Researcher: Let's begin with the two chains. The target is the protease inhibitor Inh from Rhodobacterales, perhaps one domain of it: MMRCLVACLICAATPLWAEEPLDGAAFEARVTGKTLTFQVQGQSYGAEQYLPGRRVIWAFDGGPCHAGHWFEPDPGRICFRYDHDPGDLQCWAFFDDGGQLRARFEGALPQDDLIEARRSPVPLACPGPDVGV
The binder is a nanobody, and this is the starting template: QVQLVESGGGLVQAGDSLRLSCAASGLTSSIRAMGWFRQAPGREREFVASIKSDGTTKYGTDSVKGRFAISRDNAKNTMYLQMNSLKPEDTAVYYCAAKRPGPGRYDWQYWGQGTQVTVSS

Predicted starting complex, target first:
Amino acid sequence: MMRCLVACLICAATPLWAEEPLDGAAFEARVTGKTLTFQVQGQSYGAEQYLPGRRVIWAFDGGPCHAGHWFEPDPGRICFRYDHDPGDLQCWAFFDDGGQLRARFEGALPQDDLIEARRSPVPLACPGPDVGV
Amino acid sequence: QVQLVESGGGLVQAGDSLRLSCAASGLTSSIRAMGWFRQAPGREREFVASIKSDGTTKYGTDSVKGRFAISRDNAKNTMYLQMNSLKPEDTAVYYCAAKRPGPGRYDWQYWGQGTQVTVSS
């Protein structure tokens, strides 16, 4: 019985089902108008409010808010630039994992992924009037 | 999420060299930058040097430039600070720091406990 041919080809094809990241249009439709909280390994990491015009406001858990924007320089590559550090570009891939976003920093391993913990239409709570607008 | 452990501090004489190490563990694959800071008694914490994941380096003041060299071994998740021609004014607690992704050029998220460097005249 020739079971080895099928098993070998199927084992070699394990990368065939590699995840496809959301493109910019799909990402925009998913996040715009929402505030998302992110965790890493079940611990709170931060939150990002997504505004119309691809604008964002980010805060680390308990930290100050930072305004910025995102853009898609290549399909599936979502890059963020924040106003206080415009020379520092941060690029990510976003995956839809059963209705939750999973974010992978460019070049990082999957175990370091951020996981969406909550999605809300409520704006990010920021200390003081000098945040964002 | 990221733990940092410094080593290599100690008591040395002026003109000596010392190599500090900082081992990172935990969620290290997304570390964007690592750096060294120092704090002398009664003074504010001072930036010494940093290195990004792409190898780009920055140094704090001209007084450390040319004497100190920062490097990183990505395979070991370890950063080093080679300190040459040490002076008494280099005496401080030296802290390792690291960034994961997020805004804040000056917002270092993870810090070690520090290692004492003492340079006697």
């Amino acid at each position: 019985m020739m079971r080895c041919l099928v098993a070998c080809l199927i084992c070699a094809a394990t990368p065939l089902w590699a995840e496809e990241p959301l493109d910019g249009a799909a990402f925009e439709a998913r996040v715009t108008g929402k505030t998302l909280t992110f965790q890493v390994q079940g611990q709170s990491y931060g939150a990002e409010q997504y505004l119309p015009g691809r604008r964002v406001i980010w805060a680390f858990d308990g930290g100050p808010c930072h305004a910025g924007h995102w853009f898609e320089p290549d399909p599936g590559r979502i890059c963020f630039r924040y106003d206080h550090d415009p020379g520092d570009l941060q690029c990510w891939a976003f995956f839809d994992d059963g209705g939750q976003l999973r974010a992978r920093f460019e070049g990082a391993l999957p175990q370091d992924d951020l996981i969406e913990a909550r999605r809300s239409p409520v704006p990010l709570a920021c200390p003081g009037p000098d945040v964002g607008v | 999420q990221v733990q940092l452990v410094e080593s290599g501090g100690g008591l040395v004489q002026a003109g000596d060299s010392l190599r500090l190490s900082c081992a990172a563990s935990g969620l290290t694959s997304s570390i964007r930058a690592m750096g060294w800071f120092r704090q002398a008694p009664g003074r504010e914490r001072e930036f010494v040097a940093s290195i990004k994941s792409d190898g780009t380096t920055k140094y704090g003041t001209d007084s450390v430039k040319g004497r100190f060299a920062i490097s990183r071994d990505n395979a070991k998740n370890t950063m080093y600070l080679q300190m040459n021609s040490l002076k008494p004014e280099d005496t401080a607690v030296y802290y390792c720091a690291a960034k994961r992704p997020g805004p804040g050029r000056y917002d270092w998220q993870y810090w070690g406990q520090g290692t004492q460097v003492t340079v006697s005249s």

Modeller: Residues are numbered sequentially along each chain as shown, not by an antibody scheme. Poses and effects alike are computed, the effects from interface scores, and nothing here is measured.

Researcher: What does the site look like?

Modeller: It is mostly strand surface, rich in aromatics: Y45, W58, F60, Y82, W92 and F105 on the target, with H66 among them. Acids sit around these, namely D85, D88 and D112. Two binder loops cover the site. In CDR1, L27 lies against target V40, Q41 and D112, S29 and S30 hydrogen-bond around L109 and D112, and R32 forms a salt bridge with D88. In CDR3, residues 100 to 109 run across the aromatics.

Researcher: Start in CDR3, with P101I. That trades a compact ring for a branched, greasy chain.

Modeller: This mutant scores far below the template in silico, so the template stays. P101 touches target W92 and F105, and its backbone hydrogen-bonds to Y45. With I101 the model no longer places the nanobody reliably, so there are no new contacts to read. Perhaps the rigid proline helps to hold the loop in shape, since isoleucine is certainly greasy enough for this spot.

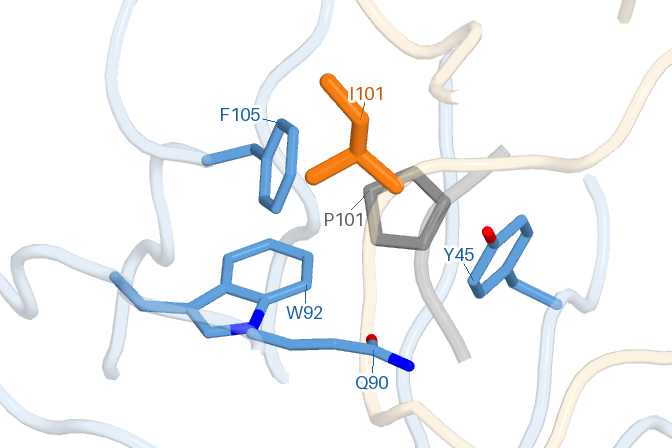
Close-up of P101I laid onto the earlier design's pose, with the old side chain gray, the new one orange, and target residues Y45, Q90, W92 and F105 blue. Each close-up shows one of several predicted models, with close polar atoms joined by dashes; the text counts only contacts that most of the models share.

Researcher: Now a double mutant on the same template: P101V with Q109W, the second near the end of CDR3.

Modeller: It too ranks far lower, and neither swap is kept. Q109 rests against target F60 in the template, while P101 does the work just described. No dependable pose survives, and because the swaps arrive together, the loss can't be pinned on either one.

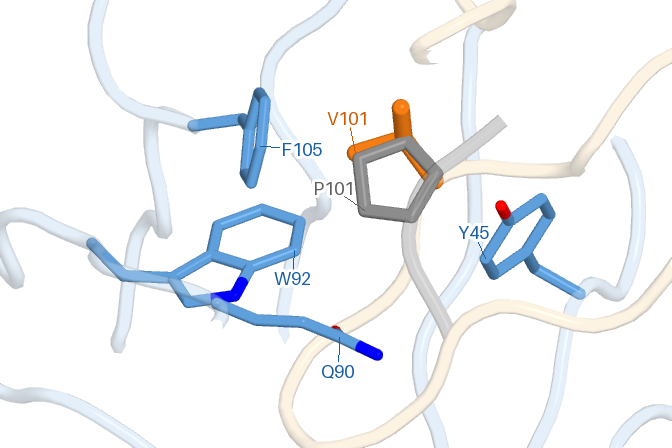
Close-up of P101V, with target residues Y45, Q90, W92 and F105.

Researcher: What about G104R, which puts a long, charged side chain where there was none?

Modeller: A large predicted loss, so G104 remains. The glycine only grazes target H84, and the arginine variant has no trustworthy placement. The likeliest inference is that so long and charged a chain is hard to fit here, even with acids such as D85 nearby.

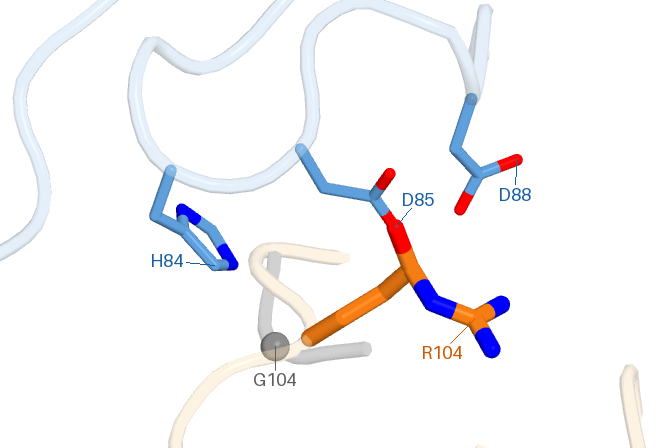
Close-up of G104R, with target residues H84, D85 and D88.

Researcher: Next door is P103A, which shrinks a ring to a single methyl group.

Modeller: This mutant outperforms the template in silico and becomes the new template. P103 touches target W58, F60, H66, Y82 and H84; A103 keeps W58, H66 and Y82 but gives up the other two. The contact list gets shorter while the ranking rises, so contacts alone don't explain the gain. Possibly the smaller residue simply sits more easily among those large side chains.

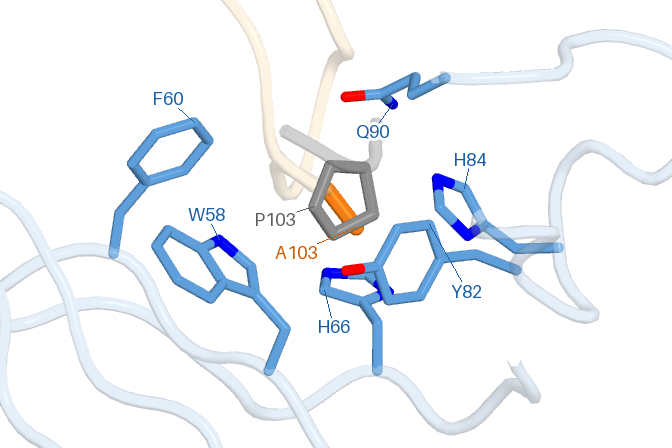
Close-up of P103A, with target residues W58, F60, H66, Y82, H84 and Q90.

Researcher: With A103 in place, try G104R again, this time paired with R105L.

Modeller: Predicted affinity is far lower, and both swaps are dropped. In this template G104 makes slight contact with target F60, H66 and H84, and R105 only brushes H66. The pose is lost once more. G104R also fails by itself on the earlier template, which makes it a suspect, but the pair doesn't show what R105L does alone.

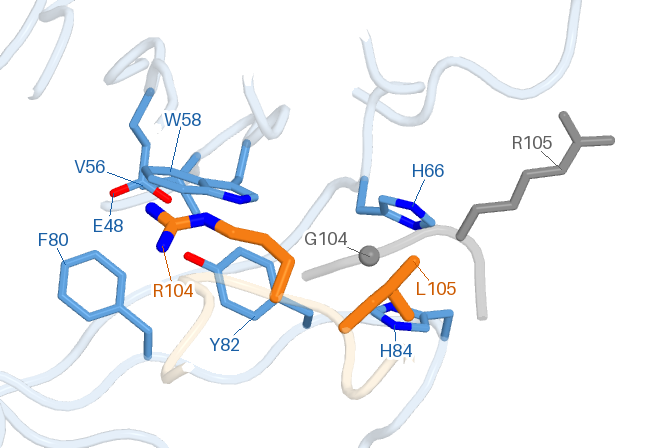
Close-up of G104R and R105L laid onto the earlier design's pose, with target residues E48, V56, W58, H66, F80, Y82 and H84.

Researcher: Then L27V in CDR1 together with P101S in CDR3.

Modeller: That pair scores far below the template, which stands. L27 covers target V40, Q41 and D112, and P101 still meets Y45, W92 and F105. Valine is a smaller greasy residue and serine a small polar one, so both could weaken greasy contact. With no reliable pose, the blame can't be divided.

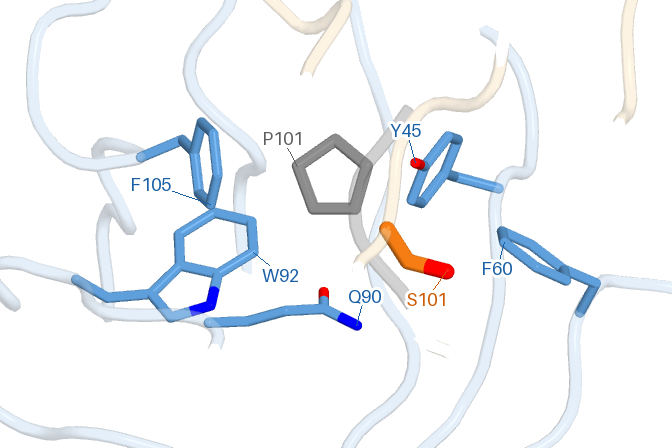
Close-up of P101S laid onto the earlier design's pose, with target residues Y45, F60, Q90, W92 and F105.

Researcher: Stay in CDR1 with S29R, a small polar residue exchanged for a long cation.

Modeller: It underperforms the template in silico, though the pose holds, and S29 is retained. S29 touches target A108 and L109, its side chain hydrogen-bonds to the backbone of L109, and it bonds to D112 through both backbone and side chain. R29 has none of those hydrogen bonds and makes only faint contact with F105, G107 and A108. Nearby, S30 loses its backbone bond to D112. The arginine's size probably costs the snug fit that serine has, and its charge wins no contact with D112 in return.

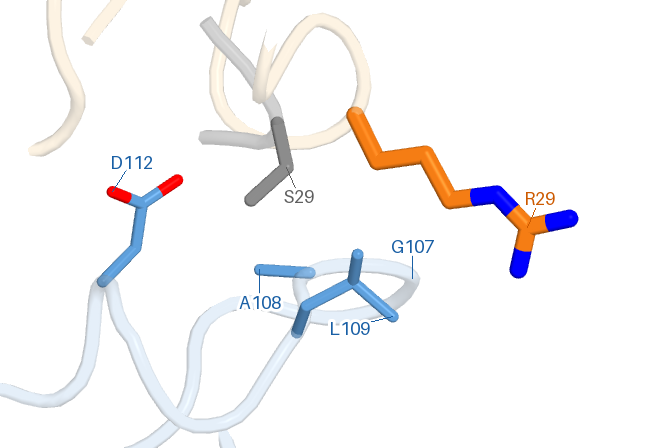
Close-up of S29R, with target residues G107, A108, L109 and D112.

Researcher: And its neighbour, S30I?

Modeller: This one is level with the template, so it isn't carried forward. S30 touches target F105 and D112 and hydrogen-bonds to D112 through backbone and side chain. I30 keeps only the touch on D112, while binder R100 picks up contact with F60. Isoleucine can't replace the serine's side-chain hydrogen bond, yet the prediction barely registers the change, which suggests that those bonds matter less than they appear to.

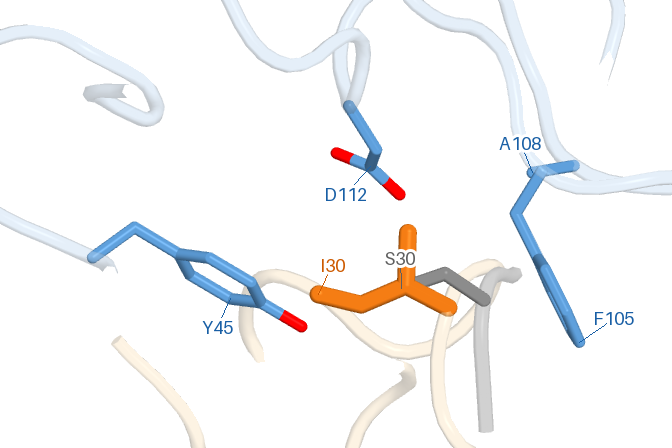
Close-up of S30I, with target residues Y45, F105, A108 and D112.

Researcher: Position 101 again, now with P101V as the only swap and A103 in the background.

Modeller: It ranks lower than the template, but the nanobody stays in place this time. V101 retains the backbone hydrogen bond to target Y45 and the contacts with W92 and F105, and even adds contact with Y45 itself. The changes lie elsewhere: A103 leaves H66 and Y82 for F60, and S30 loses F105. Valine's own contacts don't account for the loss; a slight shift of the loop might.

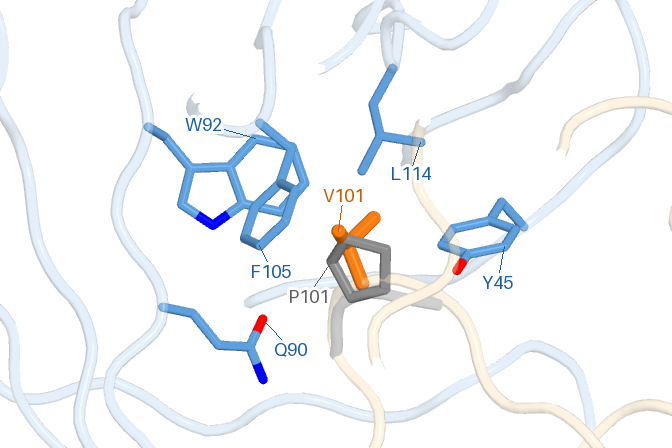
Close-up of P101V in the A103 background, with target residues Y45, Q90, W92, F105 and L114.

Researcher: R32E reverses a charge in CDR1. How does that mutant do?

Modeller: A large predicted loss, and R32 stays. R32 forms a salt bridge with target D88 and lies against Q90 and F105. Glutamate would set a negative charge near the negative D88, so attraction probably becomes repulsion. The model finds no dependable pose.

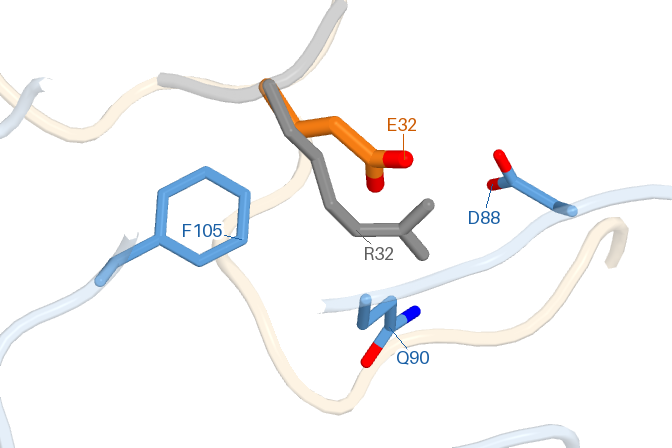
Close-up of R32E, with target residues D88, Q90 and F105.

Researcher: Back to 104 with G104Y, an aromatic facing an aromatic-rich surface.

Modeller: It ranks far lower, and the glycine is kept. G104 makes only light contact with target F60, H66 and H84, and the tyrosine variant can't be placed with any certainty. Aromatic character evidently doesn't rescue this position; the bulk of a rigid ring may be the difficulty.

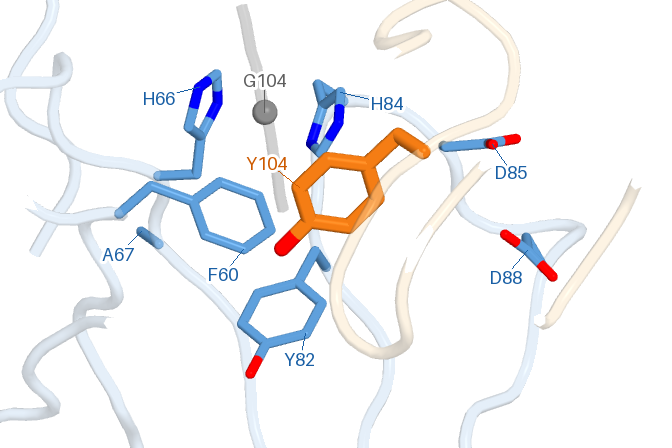
Close-up of G104Y laid onto the earlier design's pose, with target residues F60, H66, A67, Y82, H84, D85 and D88.

Researcher: G102S is a much gentler swap, adding only a small polar side chain.

Modeller: Even so, it scores far below the template and is not adopted. G102 contributes a single backbone hydrogen bond to target Q90, and no reliable pose remains with S102. Perhaps the loop needs glycine's flexibility at this point, though the contacts can't confirm it.

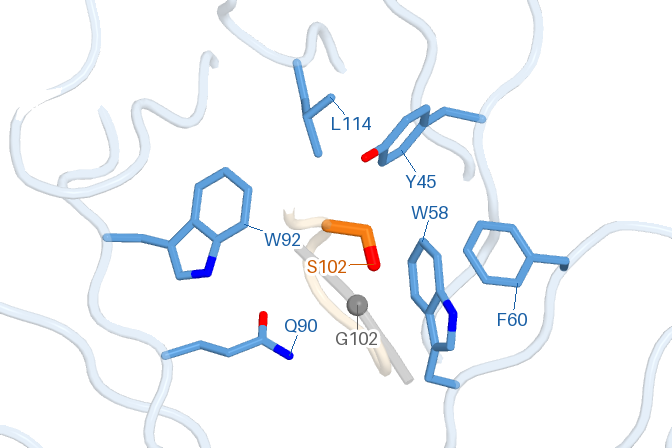
Close-up of G102S, with target residues Y45, W58, F60, Q90, W92 and L114.

Researcher: In CDR1, take S29A and S30R together.

Modeller: Predicted affinity falls far below the template's, and both serines stay. S29 and S30 share the hydrogen bonds to target D112, and S29 also holds the backbone of L109. Alanine has no hydroxyl group to make the side-chain bonds of S29, which may contribute. The pose is lost, however, and the pair doesn't separate that effect from the arginine's.

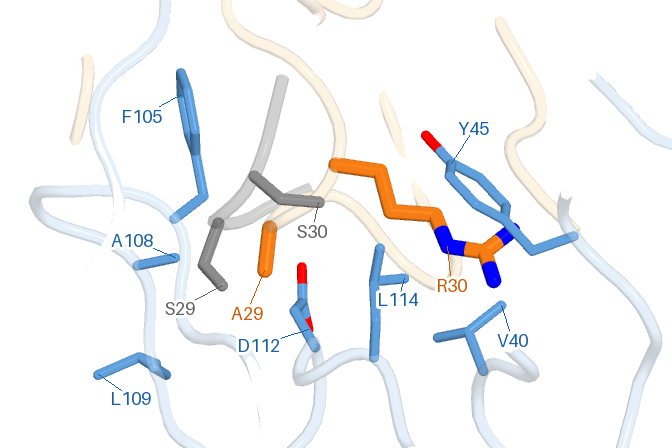
Close-up of S30R and S29A laid onto the earlier design's pose, with target residues V40, Y45, F105, A108, L109, D112 and L114.

Researcher: Y106D swaps a large aromatic for a small acid in CDR3.

Modeller: It scores far above the template and replaces it. Neither Y106 nor D106 has a steady contact with the target, so the interface doesn't explain this large predicted gain. Any benefit is presumably indirect, perhaps through the loop itself, but that is a guess.

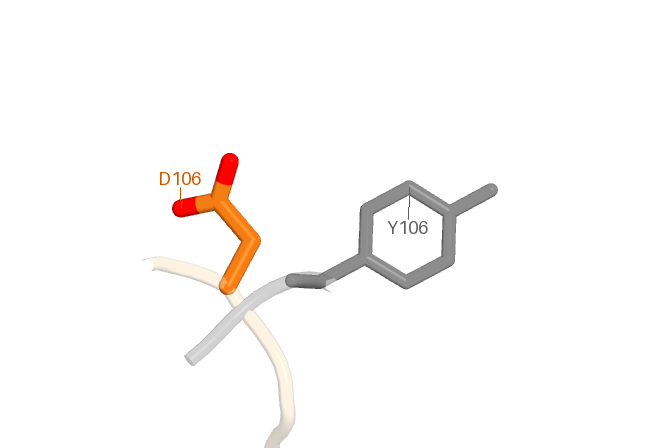
Close-up of Y106D, with no target residue close enough to be drawn.

Researcher: On the D106 template, test R32P with R100F.

Modeller: This double mutant ranks far lower, so both arginines remain. R32 still pairs with target D88, while R100 lies against Y45 and its side chain hydrogen-bonds to the backbone of D112. Both swaps remove a positive charge, and proline certainly can't form the salt bridge. That fits the R32E result, but with the pose gone, R100F can't be judged separately.

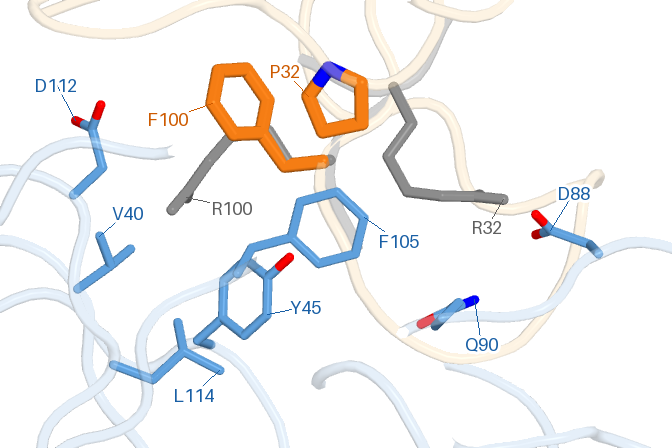
Close-up of R100F and R32P, with target residues V40, Y45, D88, Q90, F105, D112 and L114.

Researcher: So what does a greasy residue do at 100 alone, as in R100L?

Modeller: It is on a par with the template, and R100 is kept. L100 still touches target Y45 but loses the hydrogen bond to the backbone of D112, as an uncharged, greasy side chain must. S30 also loses its contacts with D112, while Q1 gains one with Q43. The prediction seems to tolerate these losses, so the greasy contact with Y45 may be enough here.

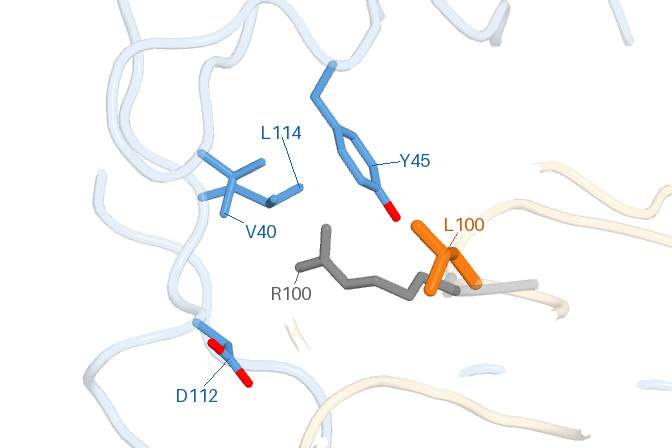
Close-up of R100L, with target residues V40, Y45, D112 and L114.

Researcher: Now S30G with G104N, one from each loop.

Modeller: A large predicted loss, and neither swap is taken up. In this template, S30 bonds to target D112 through backbone and side chain, and the backbone of G104 bonds to H84. G30 keeps only its backbone bond to D112; N104 gives up H84 and hydrogen-bonds to H66 instead. The interface is still largely legible, and these modest exchanges don't explain so large a drop or show which swap causes it.

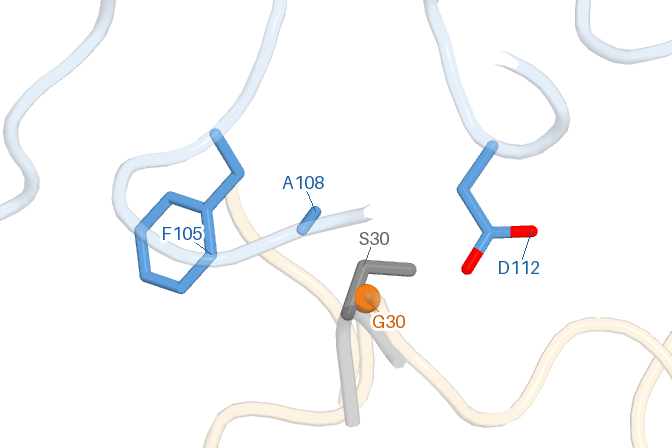
Close-up of S30G, with target residues F105, A108 and D112.

Researcher: One more pair in CDR3: G104M with D107E.

Modeller: It outperforms the template in silico and takes its place. M104 lies against target H66, Y82 and D85, where G104 has only its backbone bond to H84. D107 just grazes H66, whereas E107, an acid with a longer reach, touches it and hydrogen-bonds to it. Both swaps plausibly help, but nothing separates their shares.

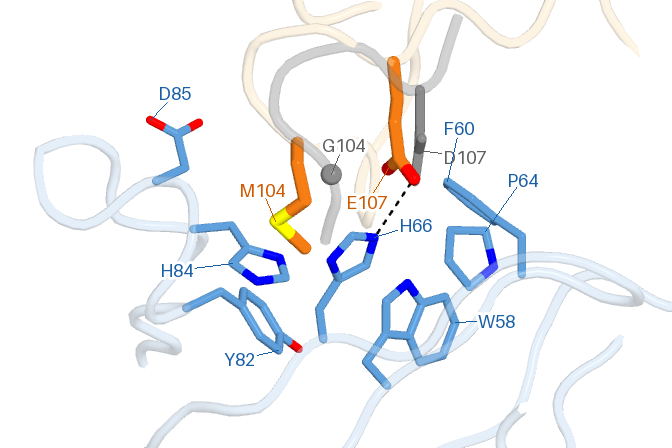
Close-up of G104M and D107E, with target residues W58, F60, P64, H66, Y82, H84 and D85.

Researcher: Which design stands at the end?

Modeller: The last mutant is the overall best, predicted to be far better than the start. It carries P103A, G104M, Y106D and D107E: QVQLVESGGGLVQAGDSLRLSCAASGLTSSIRAMGWFRQAPGREREFVASIKSDGTTKYGTDSVKGRFAISRDNAKNTMYLQMNSLKPEDTAVYYCAAKRPGAMRDEWQYWGQGTQVTVSS

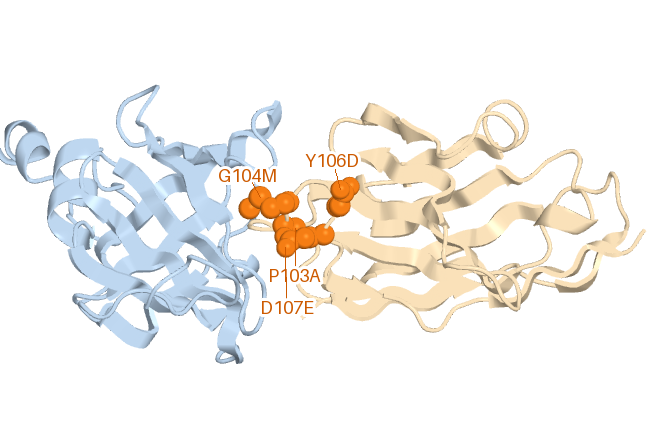
The whole final complex, with the target pale blue, the binder pale orange, and the side chains that differ from the start shown as orange spheres.

Researcher: What, then, does this target want from a binder?

Modeller: The predictions favor a positive charge at 32 to meet target D88: glutamate loses heavily there, and proline falls in a pair. They favor a small hydroxyl residue at 29, beside L109 and D112; arginine does worse, and alanine is tested only in a losing pair. Position 30 is more forgiving, since isoleucine is neutral, although arginine and glycine both appear in losing pairs. At 100, arginine and leucine score alike, so contact with Y45 seems to matter more than charge.

Researcher: And the rest of CDR3?

Modeller: Keep proline at 101, against W92 and F105, because neither isoleucine nor valine matches it, and keep glycine at 102. A small residue suits 103, amid the aromatics. At 104, avoid arginine and tyrosine; flexible, uncharged methionine does well, but only alongside E107, whose longer acid reaches H66. Aspartate at 106 is strongly favored for reasons the contacts don't reveal. L27, R105 and Q109 are changed only in losing pairs, so keeping them is the cautious choice, not a proven need. Whether any of these designs really binds remains unknown.